# Design review: an antibody Fv against a Streptomyces REase

The target was the REase associating with pPIWI RE domain-containing protein from Streptomyces, possibly a single domain of it.

Target sequence: MAVRRQLDLHITKNGTTWRVDVKTWADPQGIAEQMRADPEGCSGLTVVIPEHLRGYTAVLNRVLGPFGARVITDLDLIAEVRAA

Starting Fv: VH: EVQLQESGPSLVKPSQTLSLTCSVTGDSITSGSVSWIRKFPGNKLEYMGYINANGSTNYHPSLKSRISITRDTSKNQHYLQLSSVTTEDTATYYCANLQYFYWGEGTLVTVSA VL: DIVLTQSPATLSVTPGDSVSLSCRASQSVLNFLHWYQQKSHESPRLLIKYASTRESGIPSRFSGSGSGTDFTLSINSVETEDFGMYFCQQGLSEPETFGGGTKLEIK

This is the structural model for those sequences.
């Protein structure tokens, strides 16, 4: 049975798209298990965590990068979309 | 200071192509990107599409088959063409830069037999 | 498309009253929510950008709040020149969309 990822946000602006999955917590092992269940759904995914969890971005990027995903904070996302 | 001004015919017959011009003067940073928005009778606003400084366009999906946005960078003019119009296309048409929030004065176009 | 629902559709007040206008988005627009005033036969006038940032030259009686899906435009002590239409607009994701408007009218 295929598991389909439902995105929290799909943003299109000036030719750029973001496929966004919002997390309210940071659990690298738990997130990695979710991604192993649907590796194709993770390619090009932007995982967004709250700014106060910024300290987890380095470990999360290391864990999720192999799936083609990246991790930024909500403030980083806002800055990227404003700059687009 | 940036100024945008719409111009073109105020009356268009059904099935014809509506053609409008947006003339941009002032700061060159904002002169290369223009969005088109229209206000229907009843005060509803609809984003129609845009052209950015590099010439790329994006159109509202409901209009994609009928709309064309182009520009002439040497004249600092942008053009809207909307084909196969009906009376439902009667609206006030604006050009704007929505990134910097500059709006033209608007021009009323009536589609009537 | 991101749907913006403005309420109430009409707000009848006496000058000097304080009012709040609501805009609700069908999905999060982060803080990419802008407020405009439009009087008859005029182009939209930007009041508030990015949910809460007042545009230069806008009187301090106008303020904006909210993020995500729920946004409010507040007008403290309405003046006679404030009557007209008010629209919210989301600028997060194309197609950019507008709310249906709130008409502020004299009681």
């Amino acid at each position: 049975m295929a598991v389909r990822r439902q995105l929290d946000l799909h943003i299109t602006k000036n030719g750029t798209t973001w496929r966004v999955d919002v997390k309210t917590w940071a659990d690298p092992q738990g997130i990695a298990e979710q991604m192993r269940a649907d590796p194709e759904g993770c390619s090009g995914l932007t995982v967004v965590i709250p700014e106060h969890l910024r300290g987890y971005t380095a470990v999360l990027n290391r864990v999720l990068g192999p799936f083609g995903a990246r991790v930024i904070t909500d403030l980083d996302l806002i800055a990227e979309v404003r700059a687009a | 200071e940036v100024q945008l001004q719409e111009s073109g015919p105020s009356l268009v017959k059904p099935s014809q192509t509506l053609s409008l011009t947006c003339s941009v003067t002032g700061d060159s940073i904002t002169s290369g990107s223009v969005s088109w928005i229209r206000k229907f009778p009843g005060n509803k606003l609809e984003y129609m599409g845009y052209i950015n400084a590099n010439g790329s366009t994006n159109y509202h999906p409901s209009l994609k088959s009928r709309i064309s946005i182009t520009r002439d960078t040497s004249k600092n003019q942008h053009y809207l063409q909307l084909s196969s119009v009906t009376t439902e296309d009667t609206a006030t048409y604006y050009c704007a830069n929505l990134q910097y929030f500059y709006w033209g004065e608007g021009t009323l176009v009536t589609v009537s037999a | 498309d991101i749907v913006l629902t403005q309420s109430p559709a009409t707000l009848s007040v006496t000058p000097g009253d304080s009012v709040s206008l609501s805009c609700r988005a069908s999905q999060s627009v982060l803080n990419f929510l802008h407020w405009y005033q439009q009087k008859s036969h005029e182009s939209p006038r930007l009041l508030i950008k990015y949910a809460s940032t007042r545009e230069s030259g806008i009187p301090s009686r106008f303020s904006g709040s909210g993020s995500g899906t729920d946004f409010t435009l507040s007008i403290n002590s309405v003046e006679t020149e404030d009557f007209g239409m008010y629209f919210c607009q989301q600028g997060l994701s194309e197609p950019e969309t507008f709310g249906g408007g709130t008409k502020l009218e004299i009681k």

All structures and binding outcomes here were predicted by computation, and none was measured.

## CDR-L1 and the hydrophobic patch

Trial 1 changed CDR-L1 with L:S28->Y (H: and L: mark the binder's heavy and light chains, target residues have no prefix, and each chain is numbered sequentially). The variant was predicted to bind about as well as the starting design. Serine had only grazed target L9, whereas tyrosine rested against it. Elsewhere, L:L92 gained contact with V81, and H:Y50 lost its hydrogen bond to N14. These changes may have offset one another, and the starting design remained the current lead.

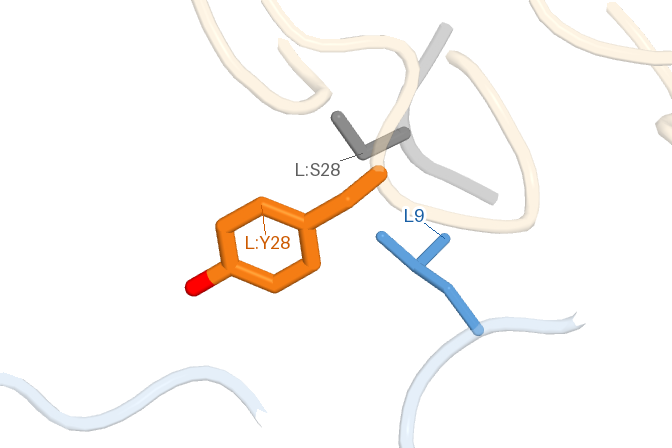
L:S28->Y beside target L9, with the old side chain in gray, the new one in orange and the target in blue. These views use one predicted model apiece and draw its polar contacts as dashes; some don't hold up in repeat predictions, and the text doesn't count them.

In trial 2, the L:L30->Y variant probably bound more strongly, according to the prediction. Like the leucine before it, this CDR-L1 tyrosine lay against L9 on a target strand and L77 and I78 on a helix. The hydrogen bond from H:Y50 to N14 was again lost. The contacts alone did not explain the gain, although a broad aromatic ring may have covered this hydrophobic patch more fully. The variant became the current lead.

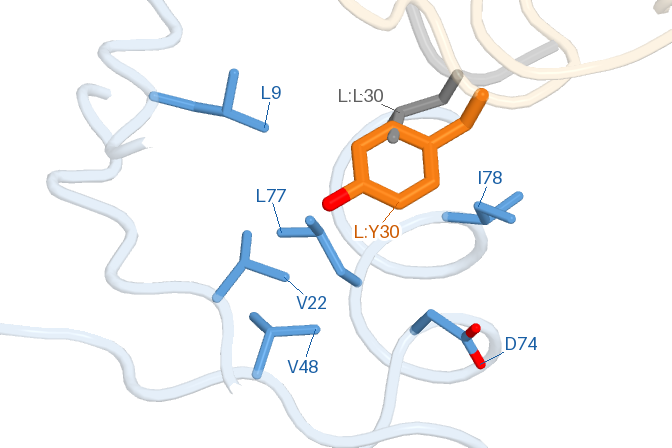
L:L30->Y with target L9, V22, V48, D74, L77 and I78.

## CDR-L3 along the target strand

Trial 3 examined L:G91->L in CDR-L3. Predicted binding was greatly diminished by it. The glycine had made a hydrogen bond to target K13 through its backbone, but with leucine the Fv could not be placed reliably on the target. Glycine takes little room and allows backbone angles that other residues resist, and either property may have mattered here. L:G91 was kept.

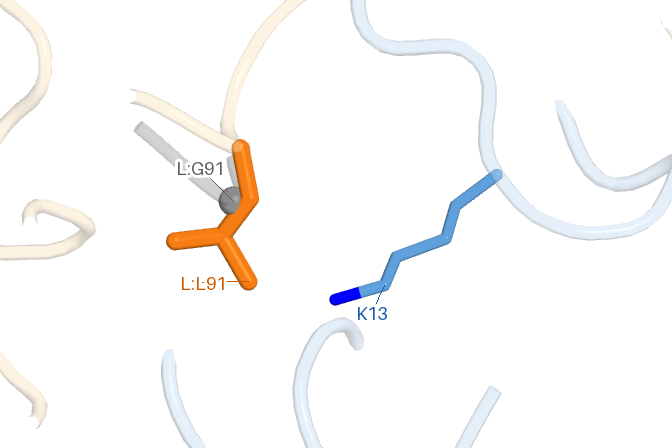
L:G91->L near target K13, with the variant overlaid on the earlier design's pose.

In trial 4 the binder was altered by L:S93->T, and its modelled grip on the target was thereby loosened considerably. This CDR-L3 serine had contacted I11 and hydrogen-bonded to the backbone of T12. The variant gave no dependable bound arrangement. Threonine retains the hydroxyl but adds a methyl group close to the main chain, which may have crowded the loop where it met the strand. The current lead was unchanged.

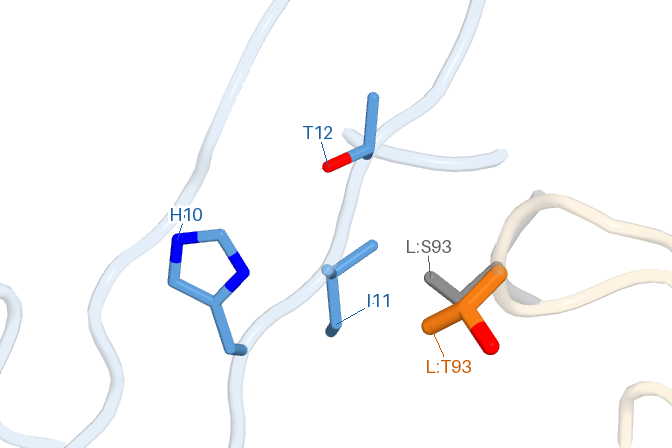
L:S93->T overlaid on the earlier pose, with target H10, I11 and T12.

## Around the target's N14 loop

Trial 5 paired substitutions in CDR-H2 and CDR-L1. When H:A53->P + L:S28->Y was made in the current lead, predicted binding went up. H:A53 had lacked any consistent contact, whereas proline sat against target N14. Other contacts formed around the same asparagine: H:N52 leaned on it, and both H:Q99 and the backbone of H:S33 hydrogen-bonded to it. L:Y28, like the serine it replaced, only brushed L9.

Proline restricts the backbone and may have held CDR-H2 in a shape suited to N14. However, it was never tried alone, and the neutral result for L:S28->Y had come from a different background, so the credit belonged to the pair. Both substitutions joined L:Y30 in the current lead.

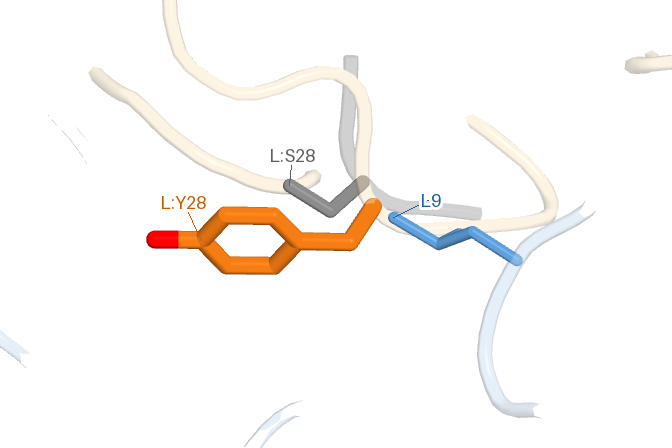
The L:S28->Y substitution of trial 5, beside target L9.

Trial 6 produced the binder with L:E94->L, a much weaker predicted hit than the current lead. This CDR-L3 glutamate had lain along T12 and K13, with a backbone-to-backbone hydrogen bond to T12 and a hydrogen bond to the backbone of N14. No trustworthy complex emerged with leucine. Main-chain pairing was still possible in principle, so the loss suggested a need for the polar, flexible side chain, whose negative charge also suited the nearby K13. Glutamate stayed.

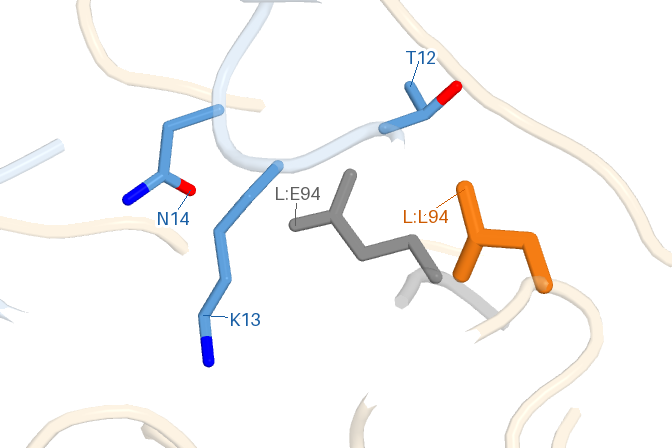
L:E94->L overlaid on the earlier pose, with target T12, K13 and N14.

The H:Q99->L variant of trial 7 was computed to be a far weaker binder than the current lead. From CDR-H3, glutamine had hydrogen-bonded to N14 and to the backbone of R82 and A84, linking the loop to the target's C-terminal end. The variant's position on the target was uncertain. Leucine is similar in size, but its side chain cannot make hydrogen bonds, which pointed to the amide as the useful feature. H:Q99 was retained.

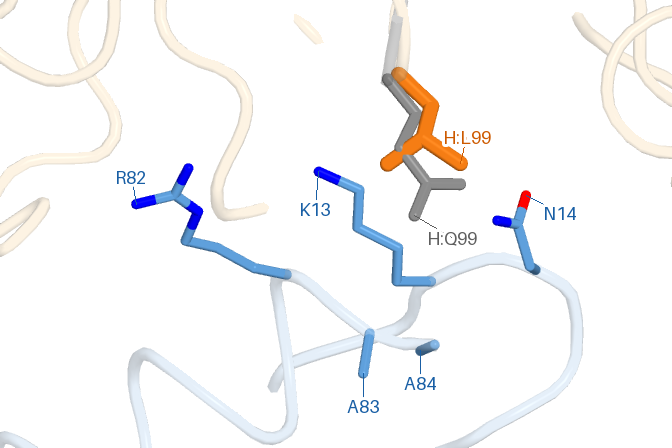
H:Q99->L overlaid on the earlier pose, with target K13, N14, R82, A83 and A84.

## The light chain across the helix and strand

In trial 8, the L:F32->W variant was expected to bind much less strongly. The CDR-L1 phenylalanine had rested on the target helix at I78, V81 and R82, and the prediction found no convincing fit once tryptophan replaced it. Being aromatic was apparently not enough, and the larger fused ring may have been a poor match for this stretch of helix. The substitution was dropped.

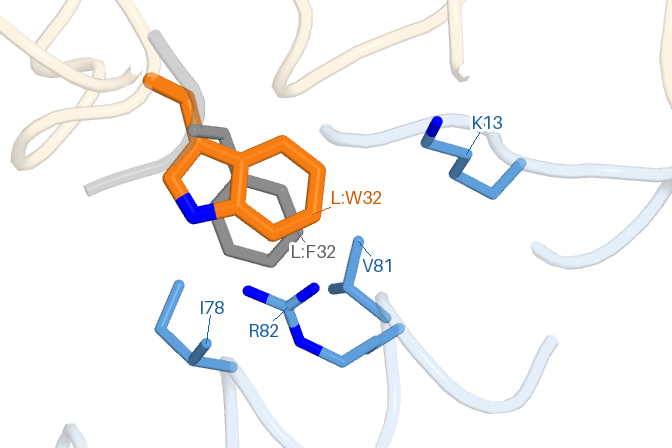
L:F32->W with target K13, I78, V81 and R82.

Trial 9 examined L:Y50->L in CDR-L2, and modelled binding was diminished by it. Tyrosine had lain against target R82, and leucine still did, so no lost partner explained the decline. A flat aromatic ring can stack with arginine and interact favorably with its positive charge in a way that leucine cannot, which offered a plausible reason. The current lead kept its tyrosine.

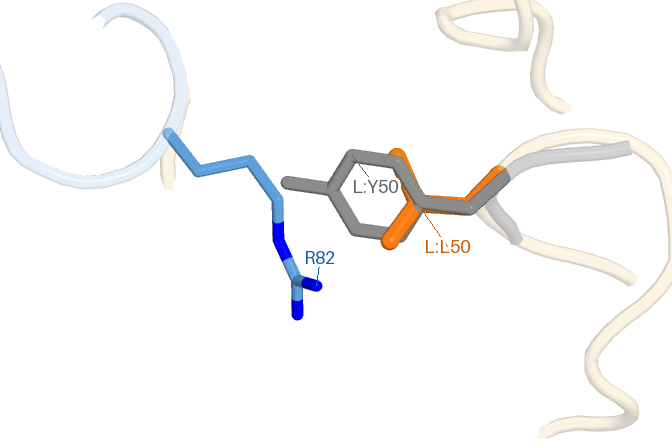
L:Y50->L beside target R82.

In trial 10 the binder was altered by L:Y30->S, which greatly loosened its predicted grip. In the current lead this CDR-L1 tyrosine touched D74 as well as L9, L77 and I78. With serine, the binding geometry was left unresolved. A small polar side chain presumably could not cover the hydrophobic surface between strand and helix, as both leucine and tyrosine had done. Serine was not carried forward.

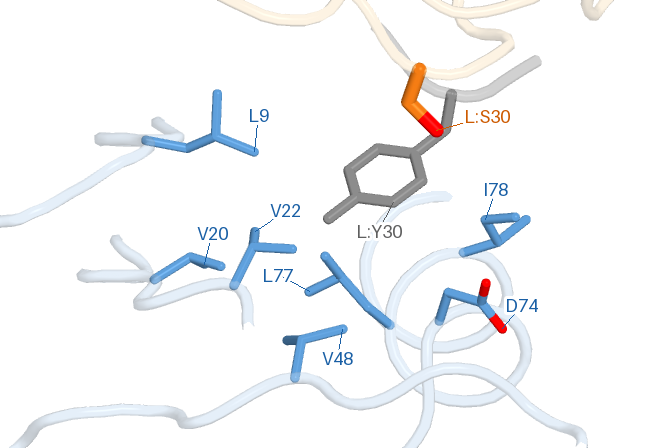
L:Y30->S overlaid on the earlier pose, with target L9, V20, V22, V48, D74, L77 and I78.

When L:F32->Y was made in trial 11, computed binding went down sharply. Phenylalanine's contacts with I78, V81 and R82 gave way to a complex too uncertain to interpret. The only addition was a hydroxyl, which may have lacked either room or a hydrogen-bond partner. Together with the tryptophan result, this suggested a site closely matched to a plain phenyl ring, and L:F32 stayed.

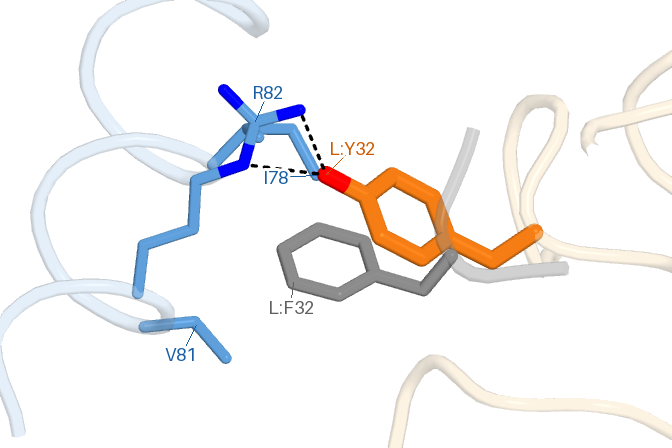
L:F32->Y with target I78, V81 and R82.

Trial 12 gave the binder with L:L92->W, predicted to be a far weaker hit than the current lead. This CDR-L3 leucine had made a hydrophobic contact with I11 on the strand. The tryptophan variant had no well-defined placement. Its rigid bulk may have pushed the loop away from the strand, where the neighboring residues needed to sit close to make their hydrogen bonds. Leucine was kept.

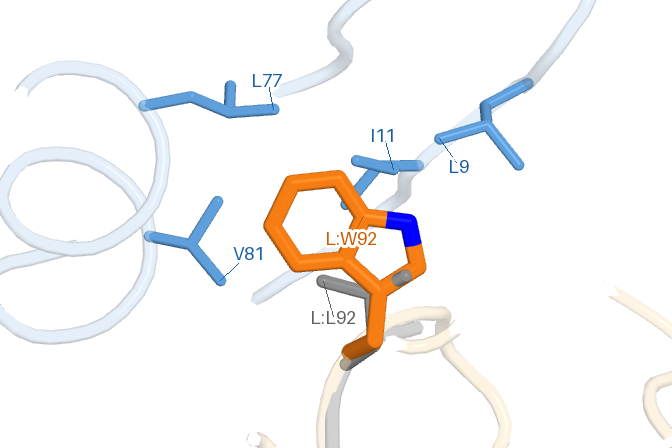
L:L92->W overlaid on the earlier pose, with target L9, I11, L77 and V81.

The L:F32->M + L:S93->W variant of trial 13 was modelled as a much weaker binder than the current lead. L:F32 had covered I78, V81 and R82, while L:S93 had touched I11 and hydrogen-bonded to the backbone of H10 and T12. New contacts could not be assigned reliably. Methionine gave up the flat ring, and tryptophan replaced a small hydroxyl-bearing side chain where even threonine had fared poorly. Either could have caused the decline, and neither was adopted.

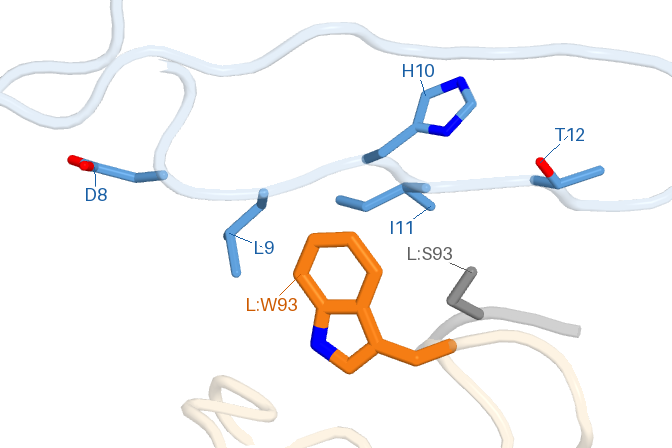
The L:S93->W substitution overlaid on the earlier pose, with target D8, L9, H10, I11 and T12.

## CDR-L1 and CDR-L3 around the patch

In trial 14, the L:Y30->F variant probably bound more strongly, as judged by the prediction. Phenylalanine kept tyrosine's contacts with D74, L77 and I78, but exchanged L9 for the strand residues V22 and V48. L:Q27 now met L9 and L:Y28 reached V22, while H:N52 lost contact with N14. Removing the hydroxyl may have let the ring settle further into the nonpolar patch without the cost of burying a polar group. This variant became the current lead.

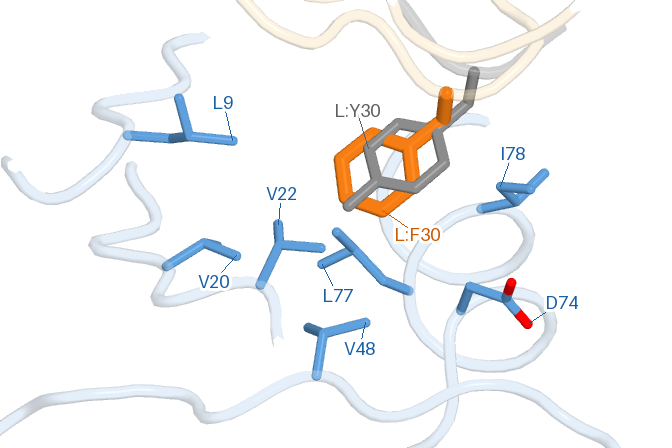
L:Y30->F with target L9, V20, V22, V48, D74, L77 and I78.

Trial 15 examined L:N31->I in CDR-L1. Computed binding was severely diminished by it. Asparagine had made only glancing contact with I78, yet the variant could not be positioned with any certainty, so direct contacts did not explain the result. The asparagine may have supported the loop shape that presented L:F30 and L:F32 on either side of it. It was retained.

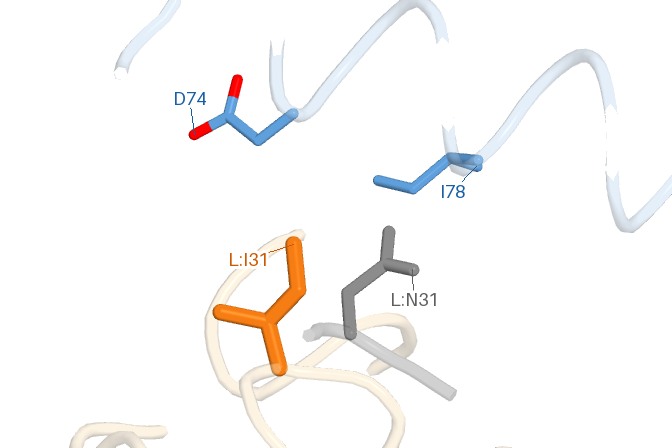
L:N31->I near target D74 and I78.

In trial 16 CDR-L1 was altered by L:Q27->L + L:F30->R, and the binder's predicted grip was thereby much loosened. L:Q27 had touched L9, and L:F30 had sat among V22, V48, D74, L77 and I78. No credible bound arrangement emerged for the pair. Placing a charge in a largely hydrophobic site was a plausible cause, even with the acidic D74 nearby, but the effect of L:Q27->L was not separated out. The current lead stood.

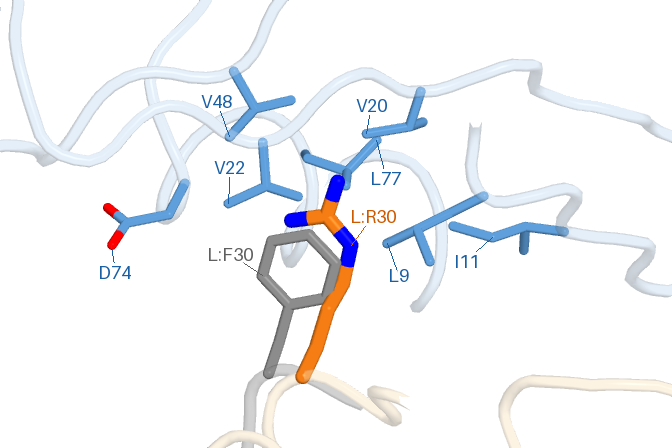
The L:F30->R substitution overlaid on the earlier pose, with target L9, I11, V20, V22, V48, D74 and L77.

When L:E94->F was made in trial 17, modelled binding went down steeply. Glutamate had contacted T12 and K13 and hydrogen-bonded to the backbone of T12 and N14, whereas the variant's binding mode was unclear. An aromatic replacement had now fared poorly as well as an aliphatic one, strengthening the inference that this CDR-L3 position needed polarity or negative charge. L:E94 remained.

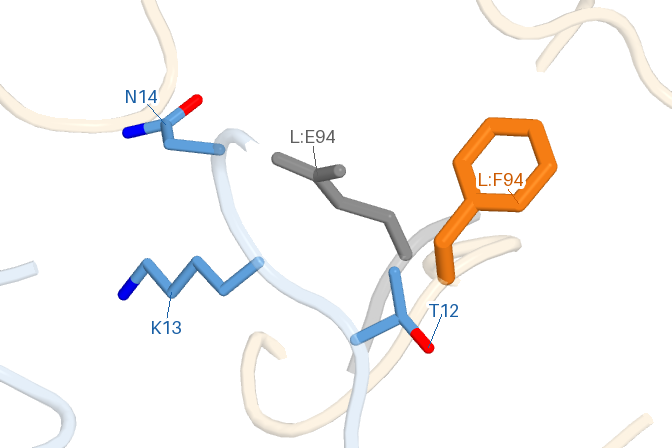
L:E94->F with target T12, K13 and N14.

Trial 18 produced the binder with L:Y28->N + L:F30->K, a far weaker predicted hit than the current lead. The pair removed the CDR-L1 ring that had touched V22 and the one lodged among V22, V48, D74, L77 and I78. The resulting complex was too doubtful for its contacts to be read. Polar and charged side chains presumably suited this surface poorly, although their separate effects were unknown. Neither was carried forward.

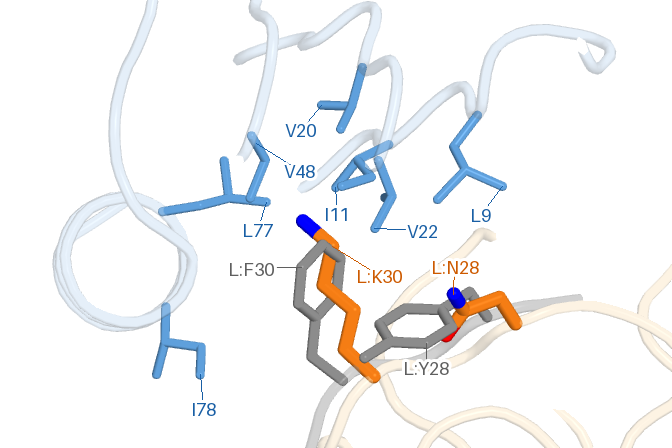
L:Y28->N + L:F30->K overlaid on the earlier pose, with target L9, I11, V20, V22, V48, L77 and I78.

## The whole interface

The best design overall came from trial 14. It carried H:A53->P + L:S28->Y + L:L30->F and was predicted to bind far better than the starting Fv, with a well-defined modelled interface.

Final Fv: VH: EVQLQESGPSLVKPSQTLSLTCSVTGDSITSGSVSWIRKFPGNKLEYMGYINPNGSTNYHPSLKSRISITRDTSKNQHYLQLSSVTTEDTATYYCANLQYFYWGEGTLVTVSA VL: DIVLTQSPATLSVTPGDSVSLSCRASQYVFNFLHWYQQKSHESPRLLIKYASTRESGIPSRFSGSGSGTDFTLSINSVETEDFGMYFCQQGLSEPETFGGGTKLEIK

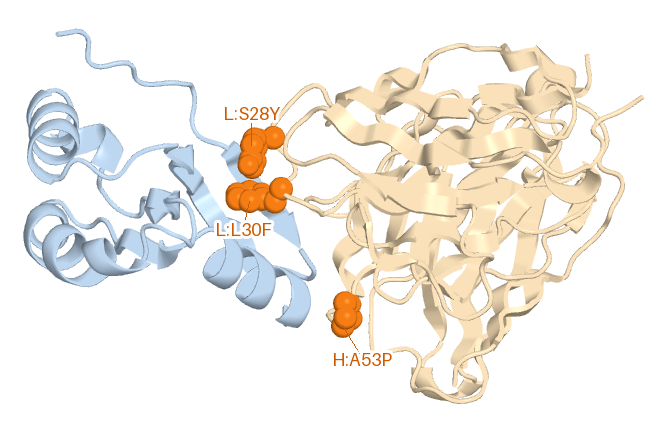
The whole final complex, with the target in pale blue, the binder in pale orange and the side chains that differ from the start as orange spheres.

The predictions favored nonpolar rings on the target's hydrophobic face. At L:30, between the helix and V22 and V48, phenylalanine surpassed tyrosine, which surpassed leucine. L:Q27 and L:Y28 bordered that site at L9 and V22. Along the helix, the preferred residues were phenylalanine at L:32, over I78, V81 and R82, and tyrosine at L:50, against R82.

Along the strand from I11 to K13, they favored the original CDR-L3: glycine at L:91, a medium-sized hydrophobic leucine at L:92, a small hydrogen-bonding serine at L:93 and glutamate at L:94. L:E96 also formed a salt bridge with K13 in the final model, although it was never varied. N14 was best served by hydrogen bonds from H:S33 and H:Q99 with H:P53 alongside, the proline having been tested only together with L:Y28.

The predictions disfavored added bulk at L:91 through L:93, hydrophobic replacements for L:N31, L:E94 or H:Q99, and a larger or hydroxylated ring at L:32. They also disfavored leucine at L:50, serine at L:30 and, on the evidence of paired substitutions only, a positive charge at L:30. Overall, they favored closely fitting rings on the hydrophobic patch and helix, with the hydrogen bonds to the strand and N14 preserved.